Biochemist: A phenylalanine sits in a loop of our target, a grass glycosyltransferase, with a 77-residue minibinder modelled against it.

The target sequence: MQRPGVLIVLEEKFTGLAELLTKVATDDGTVIITSVNEAWARLGSLLDLFLASFKNGEGIAHLLNHTLIIAMDTITLARCEAVHPHCYLHEVTSANVSSANRFMTKSYLELIWARLEVPQHILQLGYNYLSTDVDVMWLRNPFRYINLYTDMAMSTDGFNGNVDDLKNVGNGGFYYIRSTNRTVEMLKRWRAARSQFPSAHDQGVLNEIKADLAAGELQIKFVFLETTLFDGFCQFHGEMDKVCTMHAICCIGLENKVHDLRNLAADWKNYTSVASMEKRTGKHRWTPPNRCKASMRQH

The starting binder: SEEDKIKKEIKKVFKKLKKKYPKYKKKLKKAEKILLKILKHPDNDEDGFSDFDYFLYLVMDEKERKQFFSFFFSFFF

Predicted structure:
Amino acid sequence: MQRPGVLIVLEEKFTGLAELLTKVATDDGTVIITSVNEAWARLGSLLDLFLASFKNGEGIAHLLNHTLIIAMDTITLARCEAVHPHCYLHEVTSANVSSANRFMTKSYLELIWARLEVPQHILQLGYNYLSTDVDVMWLRNPFRYINLYTDMAMSTDGFNGNVDDLKNVGNGGFYYIRSTNRTVEMLKRWRAARSQFPSAHDQGVLNEIKADLAAGELQIKFVFLETTLFDGFCQFHGEMDKVCTMHAICCIGLENKVHDLRNLAADWKNYTSVASMEKRTGKHRWTPPNRCKASMRQH
Amino acid sequence: SEEDKIKKEIKKVFKKLKKKYPKYKKKLKKAEKILLKILKHPDNDEDGFSDFDYFLYLVMDEKERKQFFSFFFSFFF
């Protein structure tokens, strides 16, 4: 009877999640998850682009059946239920934020770290998960590049050429964790390490501790996903014949993300509408993400 | 305001960093400007930290980034 009280408390906190996962997970027990707030979920925002990318992607529309959208409030839940069959409410009960969400505020940091609560429970229930932000466009199936024996696979902002190199800076906007006793403990240690860096975010803390997790008793096997396949605005490759995902990172401002991703969605649709021989002409290129590039410039 | 309080704290931490690591003063000035730009354009997601992490990756080496992270993010709000 190991941890019967913890399981009871987790069921009460995560009401209905276990049942939902039996319906959403793949045959091998994997669920795609994304956490979304109201600004990202509203009509014409990032969630719409995200969902459309699966439908316009090469052979990946079925992955939406395995995608669980975690709504951070009831307004977002209502929007999710209007556009997707698998929605789960995870309300963070921290202070009522009546002003604009301010980067690095206590309430903002609470929301960021709260995003690990549902994933931790998913692992404890024995499900693998792939976490994706909704500013990631899905273009091809990423699971063909995720090794079954990997404990954690992470996208990177800038890939250094070696998938096994812990010097790669992992990005928390797209990552996979296989459910094991070791990865359940890894996630607990990740959340606990917040106390060492109380003003830091989850991605930053993981990058600080990942070498210890790999070399320590847990022996966590990290793999870093190469940017030619898992592309983004930081280290932009733009290879349309190879790309699996496009992440609107290195971009300050929701409006800039939406603008540039709309252009990329249109470019992808044009690219996929033509015969293979026309694709080889090199006439199909991404519209450069110029609003995002400009948002990062200093004067 | 809460934004003004955070802005003051950011400036205070960077002042200490510039004194502790005078060799990196120019890089630290650039990092401070990006962080304050992110603060003025509140993002309803966590990408502000990811954008900042990448900026540090571009302007600092691995040792400098570890020193920066250990110093900057050890403060309480």

What kind of evidence do we have?

Structural biologist: All structures and binding outcomes here are computed, and only experiments could confirm them. That phenylalanine is the target's Phe103. Each candidate is compared with the incumbent, the best design so far. Substitutions are always in the binder, and the residues they touch are the target's.

Biochemist: Take Ile38 to Met in helix 2, with Glu46 to Phe in the following loop. Ile38 rests on the target's Phe103 and Ile252; Glu46 touches Ile112 and salt-bridges to Arg115. Is binding gained or reduced?

Structural biologist: Reduced, by prediction. Met38 keeps the same partners, while Phe46 trades the salt bridge for packing around the target's Val36, Trp40 and Leu111. Either substitution could be responsible, and neither is kept.

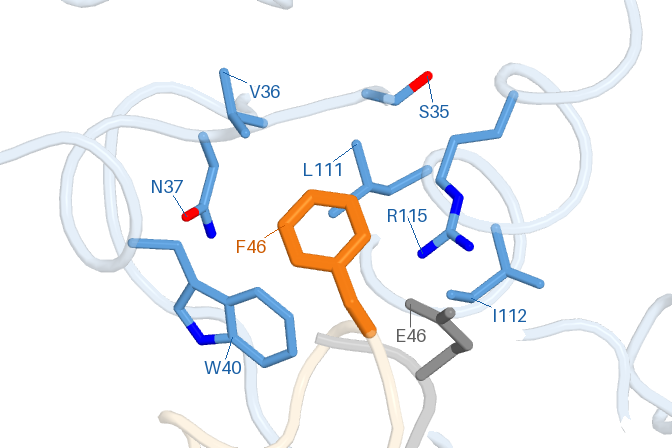
Glu46 to Phe near the target's Trp40, Leu111 and Arg115, with the old side chain gray, the new one orange and target residues blue. Throughout, dashed lines are the polar contacts of just the one model drawn; some don't hold up in repeat predictions, and the text doesn't count them.

Biochemist: Loop residue Asp45 hydrogen-bonds through its backbone to the target's Tyr108. Tyr54, in helix 3, lies against Asp157, Cys234 and Cys250. Estimate whether Asp45 to Ser with Tyr54 to Ser improves, impairs or maintains binding.

Structural biologist: Likely improves, greatly, making this the incumbent. Ser45 keeps the backbone bond, and Ser54 hydrogen-bonds to the target's Asp157 while still touching Cys250. A small hydroxyl may fit there better than a ring, though removing the charge at 45 could also contribute.

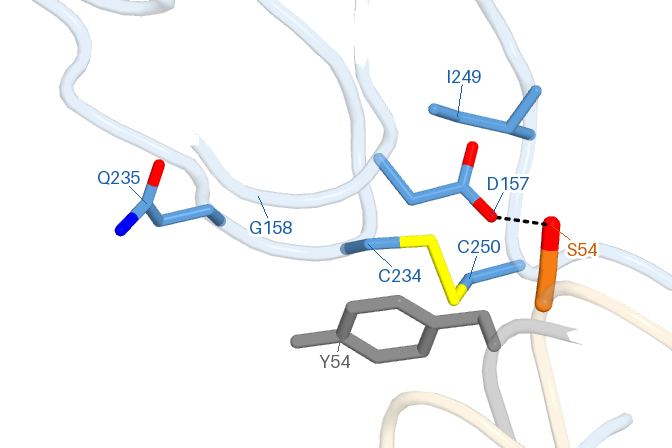
Tyr54 to Ser beside the target's Asp157, Cys234 and Cys250.

Biochemist: Consider Glu46 to Phe, Asp47 to Asn and Phe55 to Tyr. Glu46 pairs with the target's Arg115. Asp47 pairs with Lys257 but sits near Asp133 and Asp135, and Phe55 touches Met296 and Gln298. Is this candidate worth pursuing?

Structural biologist: Yes, it is predicted to bind better and becomes the incumbent. Phe46 nestles among the target's Val36, Trp40, Met72, Leu111 and Arg115. Asn47 gives up the salt bridge but probably relieves repulsion, and Tyr55 hydrogen-bonds to Gln298. Phe46 also appeared in a losing candidate, so the credit belongs to the combination.

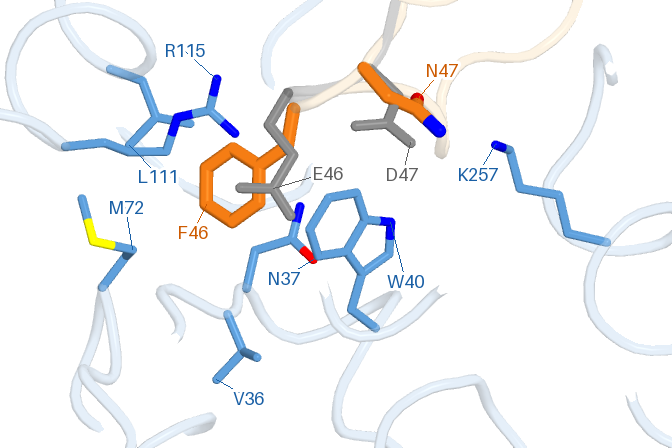
Glu46 to Phe and Asp47 to Asn, with the target's Trp40, Met72, Arg115 and Lys257.

Biochemist: In helix 3, Asp53 hydrogen-bonds to the target's His201 and Gln203, and Tyr57 covers Asp157 and Gly158. After Asp53 to Phe and Tyr57 to Thr, is binding up, down or flat?

Structural biologist: Far down in the prediction. Phe53 leans on His201 with neither hydrogen bond, and Thr57 touches Asp157 and Val169. Losing those polar links is a plausible cause, as is losing the tyrosine ring.

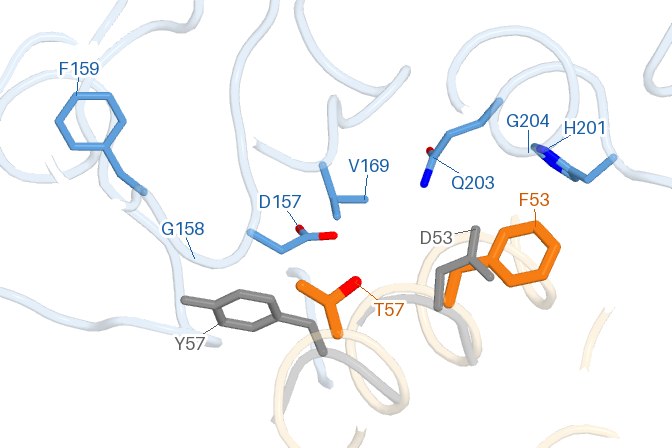
Asp53 to Phe and Tyr57 to Thr near the target's Asp157, His201 and Gln203.

Biochemist: Phe49, in helix 3, sits among the target's Phe103, Met104, Tyr108, Leu109 and His201. In helix 4, Glu62 touches Lys167 and Arg65 grazes Val169. Suppose we had Phe49 to Ala, Glu62 to Ala and Arg65 to Glu. Would the binder be poorer?

Structural biologist: Yes, much poorer, as modelled. Ala49 no longer reaches Met104 or Leu109, and the other new residues contribute little contact. I suspect the emptied hydrophobic pocket, although nothing isolates it.

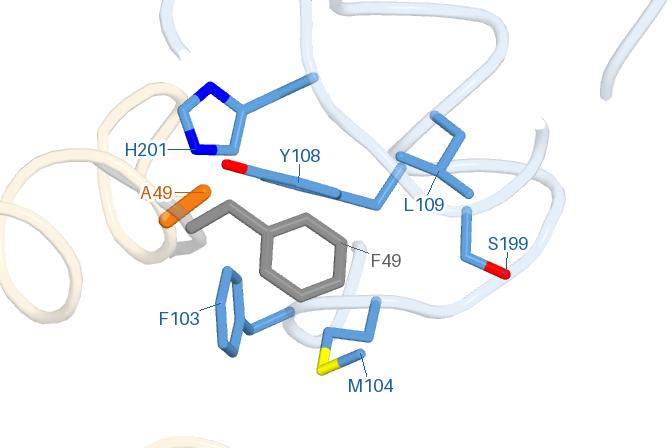
Phe49 to Ala among the target's Phe103, Met104, Tyr108 and Leu109.

Biochemist: Gly48, starting helix 3, skims the target's Phe103 and Tyr108, while Ser50 hydrogen-bonds to Gln203. Do Gly48 to Asn and Ser50 to Leu gain or reduce binding?

Structural biologist: They sharply reduce predicted binding. Asn48 adds only glancing contacts, and Leu50 meets His201 without the bond to Gln203. Leucine may be too greasy for this polar spot, or position 48 may need glycine's compactness.

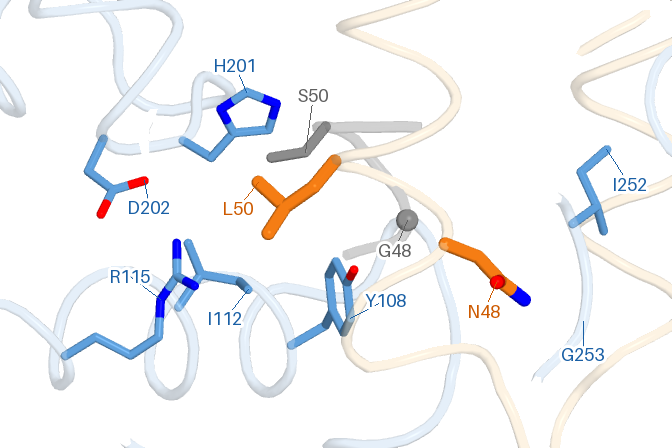
Gly48 to Asn and Ser50 to Leu near the target's Tyr108, His201 and Ile252.

Biochemist: Leu35, in helix 2, contacts the target's Phe103 and Met104; Arg65 just brushes Val169. What is your estimate for Leu35 to Phe with Arg65 to Glu?

Structural biologist: It likely impairs binding severely. Both keep their partners, so the local contacts don't explain it. The binder's helix 1 loses touch with the target's Met104 and Thr105, perhaps displaced by the ring, but the charge reversal is also suspect.

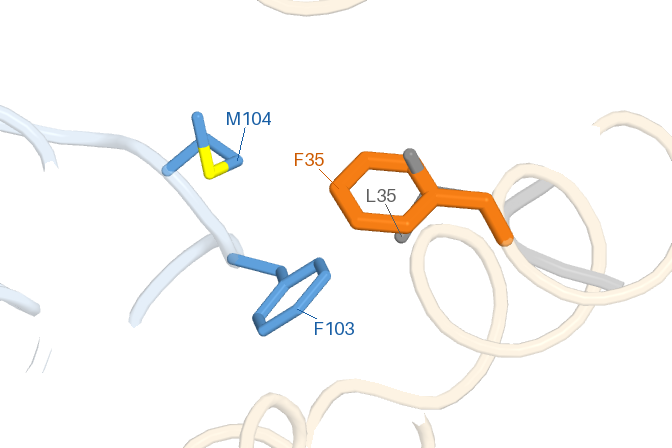
Leu35 to Phe against the target's Phe103 and Met104.

Biochemist: Is Asp53 to Ala with Phe73 to Tyr worth pursuing? Asp53 bonds to the target's His201 and Gln203, and Phe73, in helix 4, lies along Ser199, Ala200 and His201.

Structural biologist: No, it is expected to bind far worse. Ala53 makes neither hydrogen bond, and Tyr73 shifts toward the target's Phe197 and Glu208. Another steep loss without Asp53 suggests its bonds matter, though each came with a second substitution.

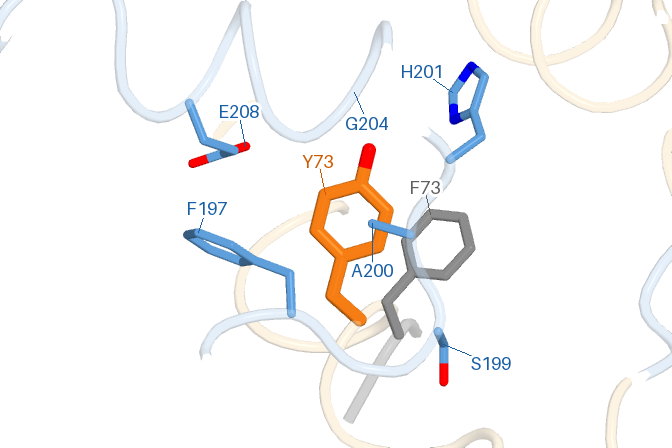
Phe73 to Tyr near the target's Phe197, Ser199, Ala200 and Glu208.

Biochemist: Tyr55 rests on the target's Met296 and bonds to Gln298; Glu62 touches Lys167. Up, down or flat after Tyr55 to Gly and Glu62 to Leu?

Structural biologist: Essentially flat, by computation, so the incumbent stays. Gly55 retains hardly any contact, and Leu62 finds the target's Val169. Either the old contacts are dispensable or the new packing offsets their loss.

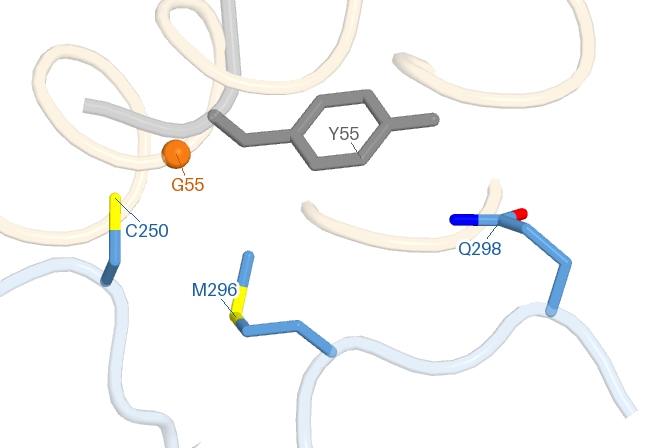
Tyr55 to Gly beside the target's Cys250, Met296 and Gln298.

Biochemist: Lys30, in helix 2, lies against the target's Gln298, and loop residue Asn44 grazes Ile252, Gly253 and Leu254. Would Lys30 to Arg with Asn44 to Met make a poorer binder?

Structural biologist: Yes, a poorer one in the model. Arg30 stays on Gln298, while Met44 turns toward the target's Asn101 and Arg102. The binder's Phe46 loses its backbone bond to Arg115, hinting at a disturbed loop.

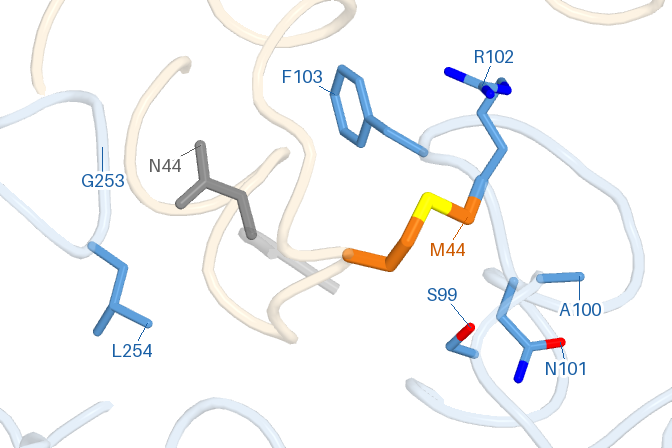
Asn44 to Met with the target's Asn101, Arg102, Gly253 and Leu254.

Biochemist: Phe46 occupies the pocket by the target's Trp40, and Tyr57 covers Asp157 and Gly158. Is binding gained or reduced with Phe46 to His and Tyr57 to Arg?

Structural biologist: Predicted binding is reduced. His46 hydrogen-bonds to the target's Ser35 backbone and Arg115 but leaves Met72 and Leu111, while Arg57 salt-bridges to Asp157. The new polar links apparently don't repay the lost packing.

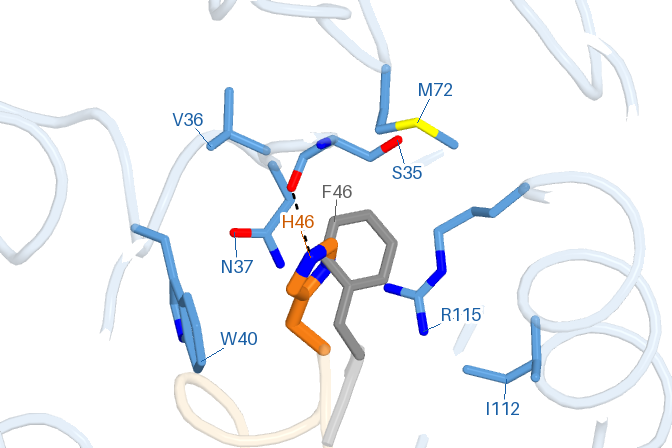
Phe46 to His among the target's Ser35, Trp40, Met72 and Arg115.

Biochemist: Estimate the effect of Asp51 to Ala, Leu58 to Tyr and Phe72 to Tyr. In helix 3, Asp51 pairs with the target's Lys257 and Leu58 contacts Cys234 and Cys250. Phe72, in helix 4, touches Met104.

Structural biologist: They likely impair binding heavily. The salt bridge disappears, Tyr58 holds only Cys234, and Tyr72 remains on Met104. The lost charge pair may matter, but so may either tyrosine.

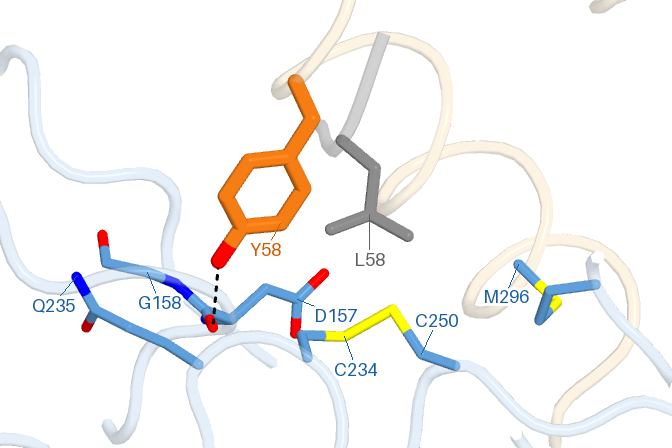
Leu58 to Tyr near the target's Cys234, Cys250 and Met296.

Biochemist: Ile10, in helix 1, touches the target's Met104. Loop residue His41 contacts Ile252 and Gly253 and bonds to Glu255. Are Ile10 to Leu and His41 to Asn worth pursuing?

Structural biologist: Yes, the candidate is predicted to bind better and takes over as incumbent. Leu10 stays on Met104, and Asn41 scarcely reaches Glu255, so their own contacts don't explain the gain. The loop may settle differently, since the binder's Asn44 now bonds to the target's Leu254 backbone.

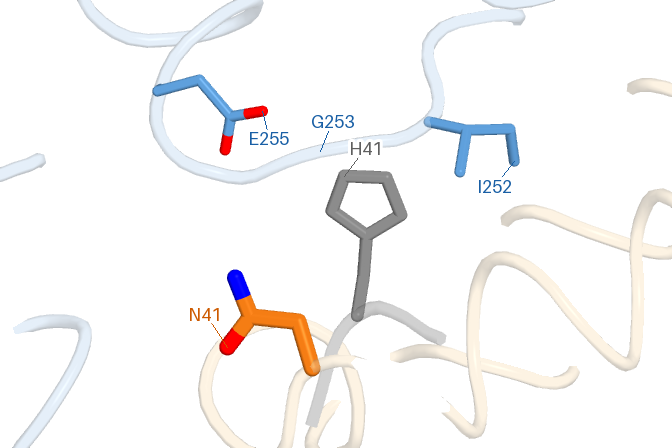
His41 to Asn beside the target's Ile252, Gly253 and Glu255.

Biochemist: Ser54 bonds to the target's Asp157 and touches Cys250; Tyr57 lies over Asp157, Gly158 and Cys234. Up, down or flat with Ser54 to Tyr and Tyr57 to Lys?

Structural biologist: Predicted to be far down. The model cannot place this binder reliably, so its contacts are unknown. The result fits a preference for a small residue at 54, but Tyr57 is lost too.

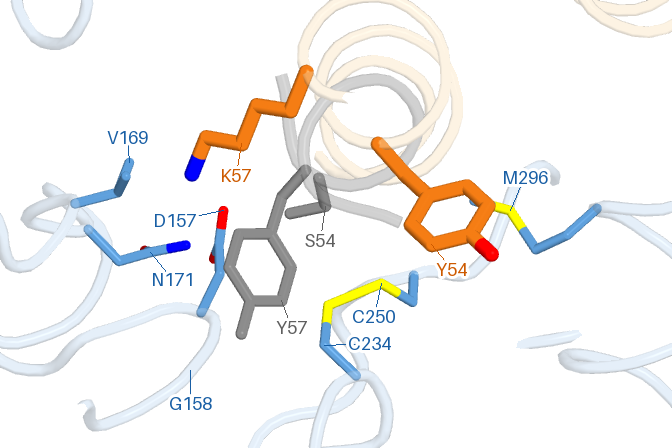
Ser54 to Tyr and Tyr57 to Lys, laid onto the earlier design's pose near the target's Asp157, Cys234 and Cys250.

Biochemist: Leu10 touches the target's Met104, Ile38 meets Phe103 and Ile252, and Phe69, in helix 4, spans Phe197, Ala200, Gly204 and Glu208. Suppose we had Leu10 to Val, Ile38 to Val and Phe69 to Asn. A poorer binder?

Structural biologist: Yes, a far poorer one is expected. The valines keep their partners, but Asn69 only skims Glu208. Uncovering that largely nonpolar patch seems the likeliest cost, though the smaller valines may add to it.

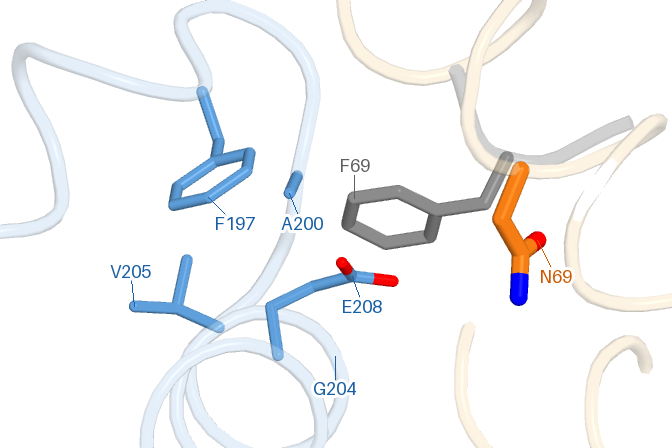
Phe69 to Asn near the target's Phe197, Ala200, Gly204 and Glu208.

Biochemist: Ser50 bonds to the target's Gln203, and the terminal Phe77 rests on Leu109 and Ser199. Is binding gained or reduced with Ser50 to His and Phe77 to His?

Structural biologist: Neither; the prediction is about unchanged, and the incumbent stands. His50 lies against the target's Gly172 and Gln203 and bonds to Asp202, while His77 has no lasting contact. Position 50 seems able to take a larger side chain that still hydrogen-bonds.

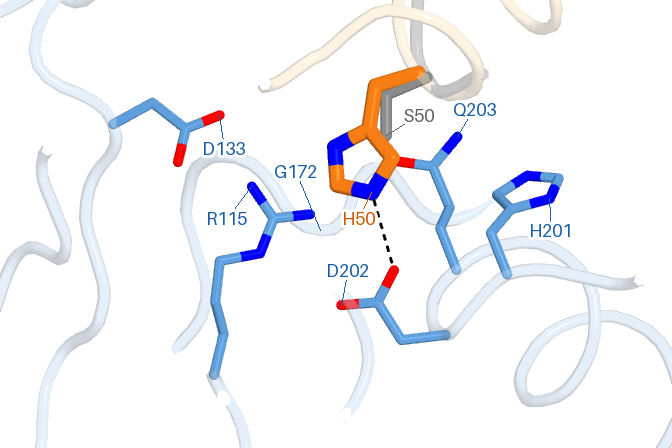
Ser50 to His beside the target's Gly172, Asp202 and Gln203.

Biochemist: In helix 4, Lys66 grazes the target's Glu208, and Phe69 covers the Phe197 patch. What do you estimate for Lys66 to Pro with Phe69 to Leu?

Structural biologist: It likely impairs binding. Pro66 only brushes the target's Val169 and Glu208, and Leu69 makes no stable contact. Leucine may lack the ring's reach, or proline may distort the helix.

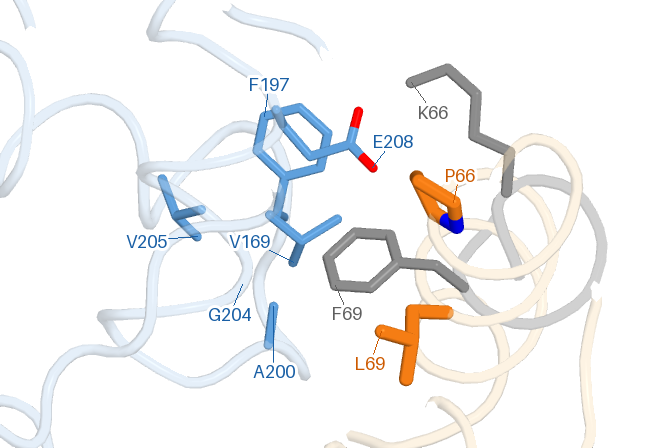
Lys66 to Pro and Phe69 to Leu near the target's Val169, Phe197 and Glu208.

Biochemist: Which design is best overall?

Structural biologist: The one carrying Ile10 to Leu, His41 to Asn, Asp45 to Ser, Glu46 to Phe, Asp47 to Asn, Tyr54 to Ser and Phe55 to Tyr. It is predicted to bind far better than the starting binder, with a confidently modelled interface.

Its sequence: SEEDKIKKELKKVFKKLKKKYPKYKKKLKKAEKILLKILKNPDNSFNGFSDFDSYLYLVMDEKERKQFFSFFFSFFF

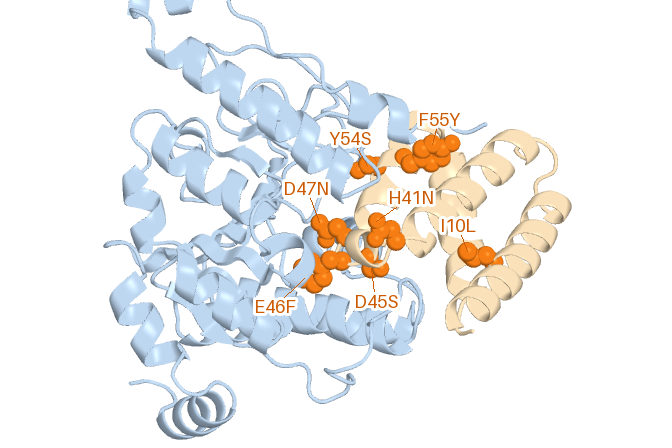
The final complex, with the target pale blue, the binder pale orange and side chains that differ from the start as orange spheres.

Biochemist: So what does this target want from a binder?

Structural biologist: Substitutions came in groups, so each assignment is an inference. The predictions favor phenylalanines at binder positions 46, by the target's Trp40; 49, by Phe103 and Tyr108; and 69, by Phe197. Aliphatic residues at 10, 35 and 38 cover the target's Phe103 and Met104, and tyrosine at 57 covers Asp157 and Gly158.

Between these patches, they favor polar side chains on the binder: Asp53 for the target's His201 and Gln203, Asp51 for Lys257, a small Ser54 for Asp157, a hydrogen-bonding residue at 50 and neutral Asn47 near Asp133. Binder positions 55, 62 and 77 look more tolerant. The predictions argue against shrinking the aromatic anchors, crowding positions 48 or 54, and replacing the polar residues at 50, 51 or 53 with nonpolar ones.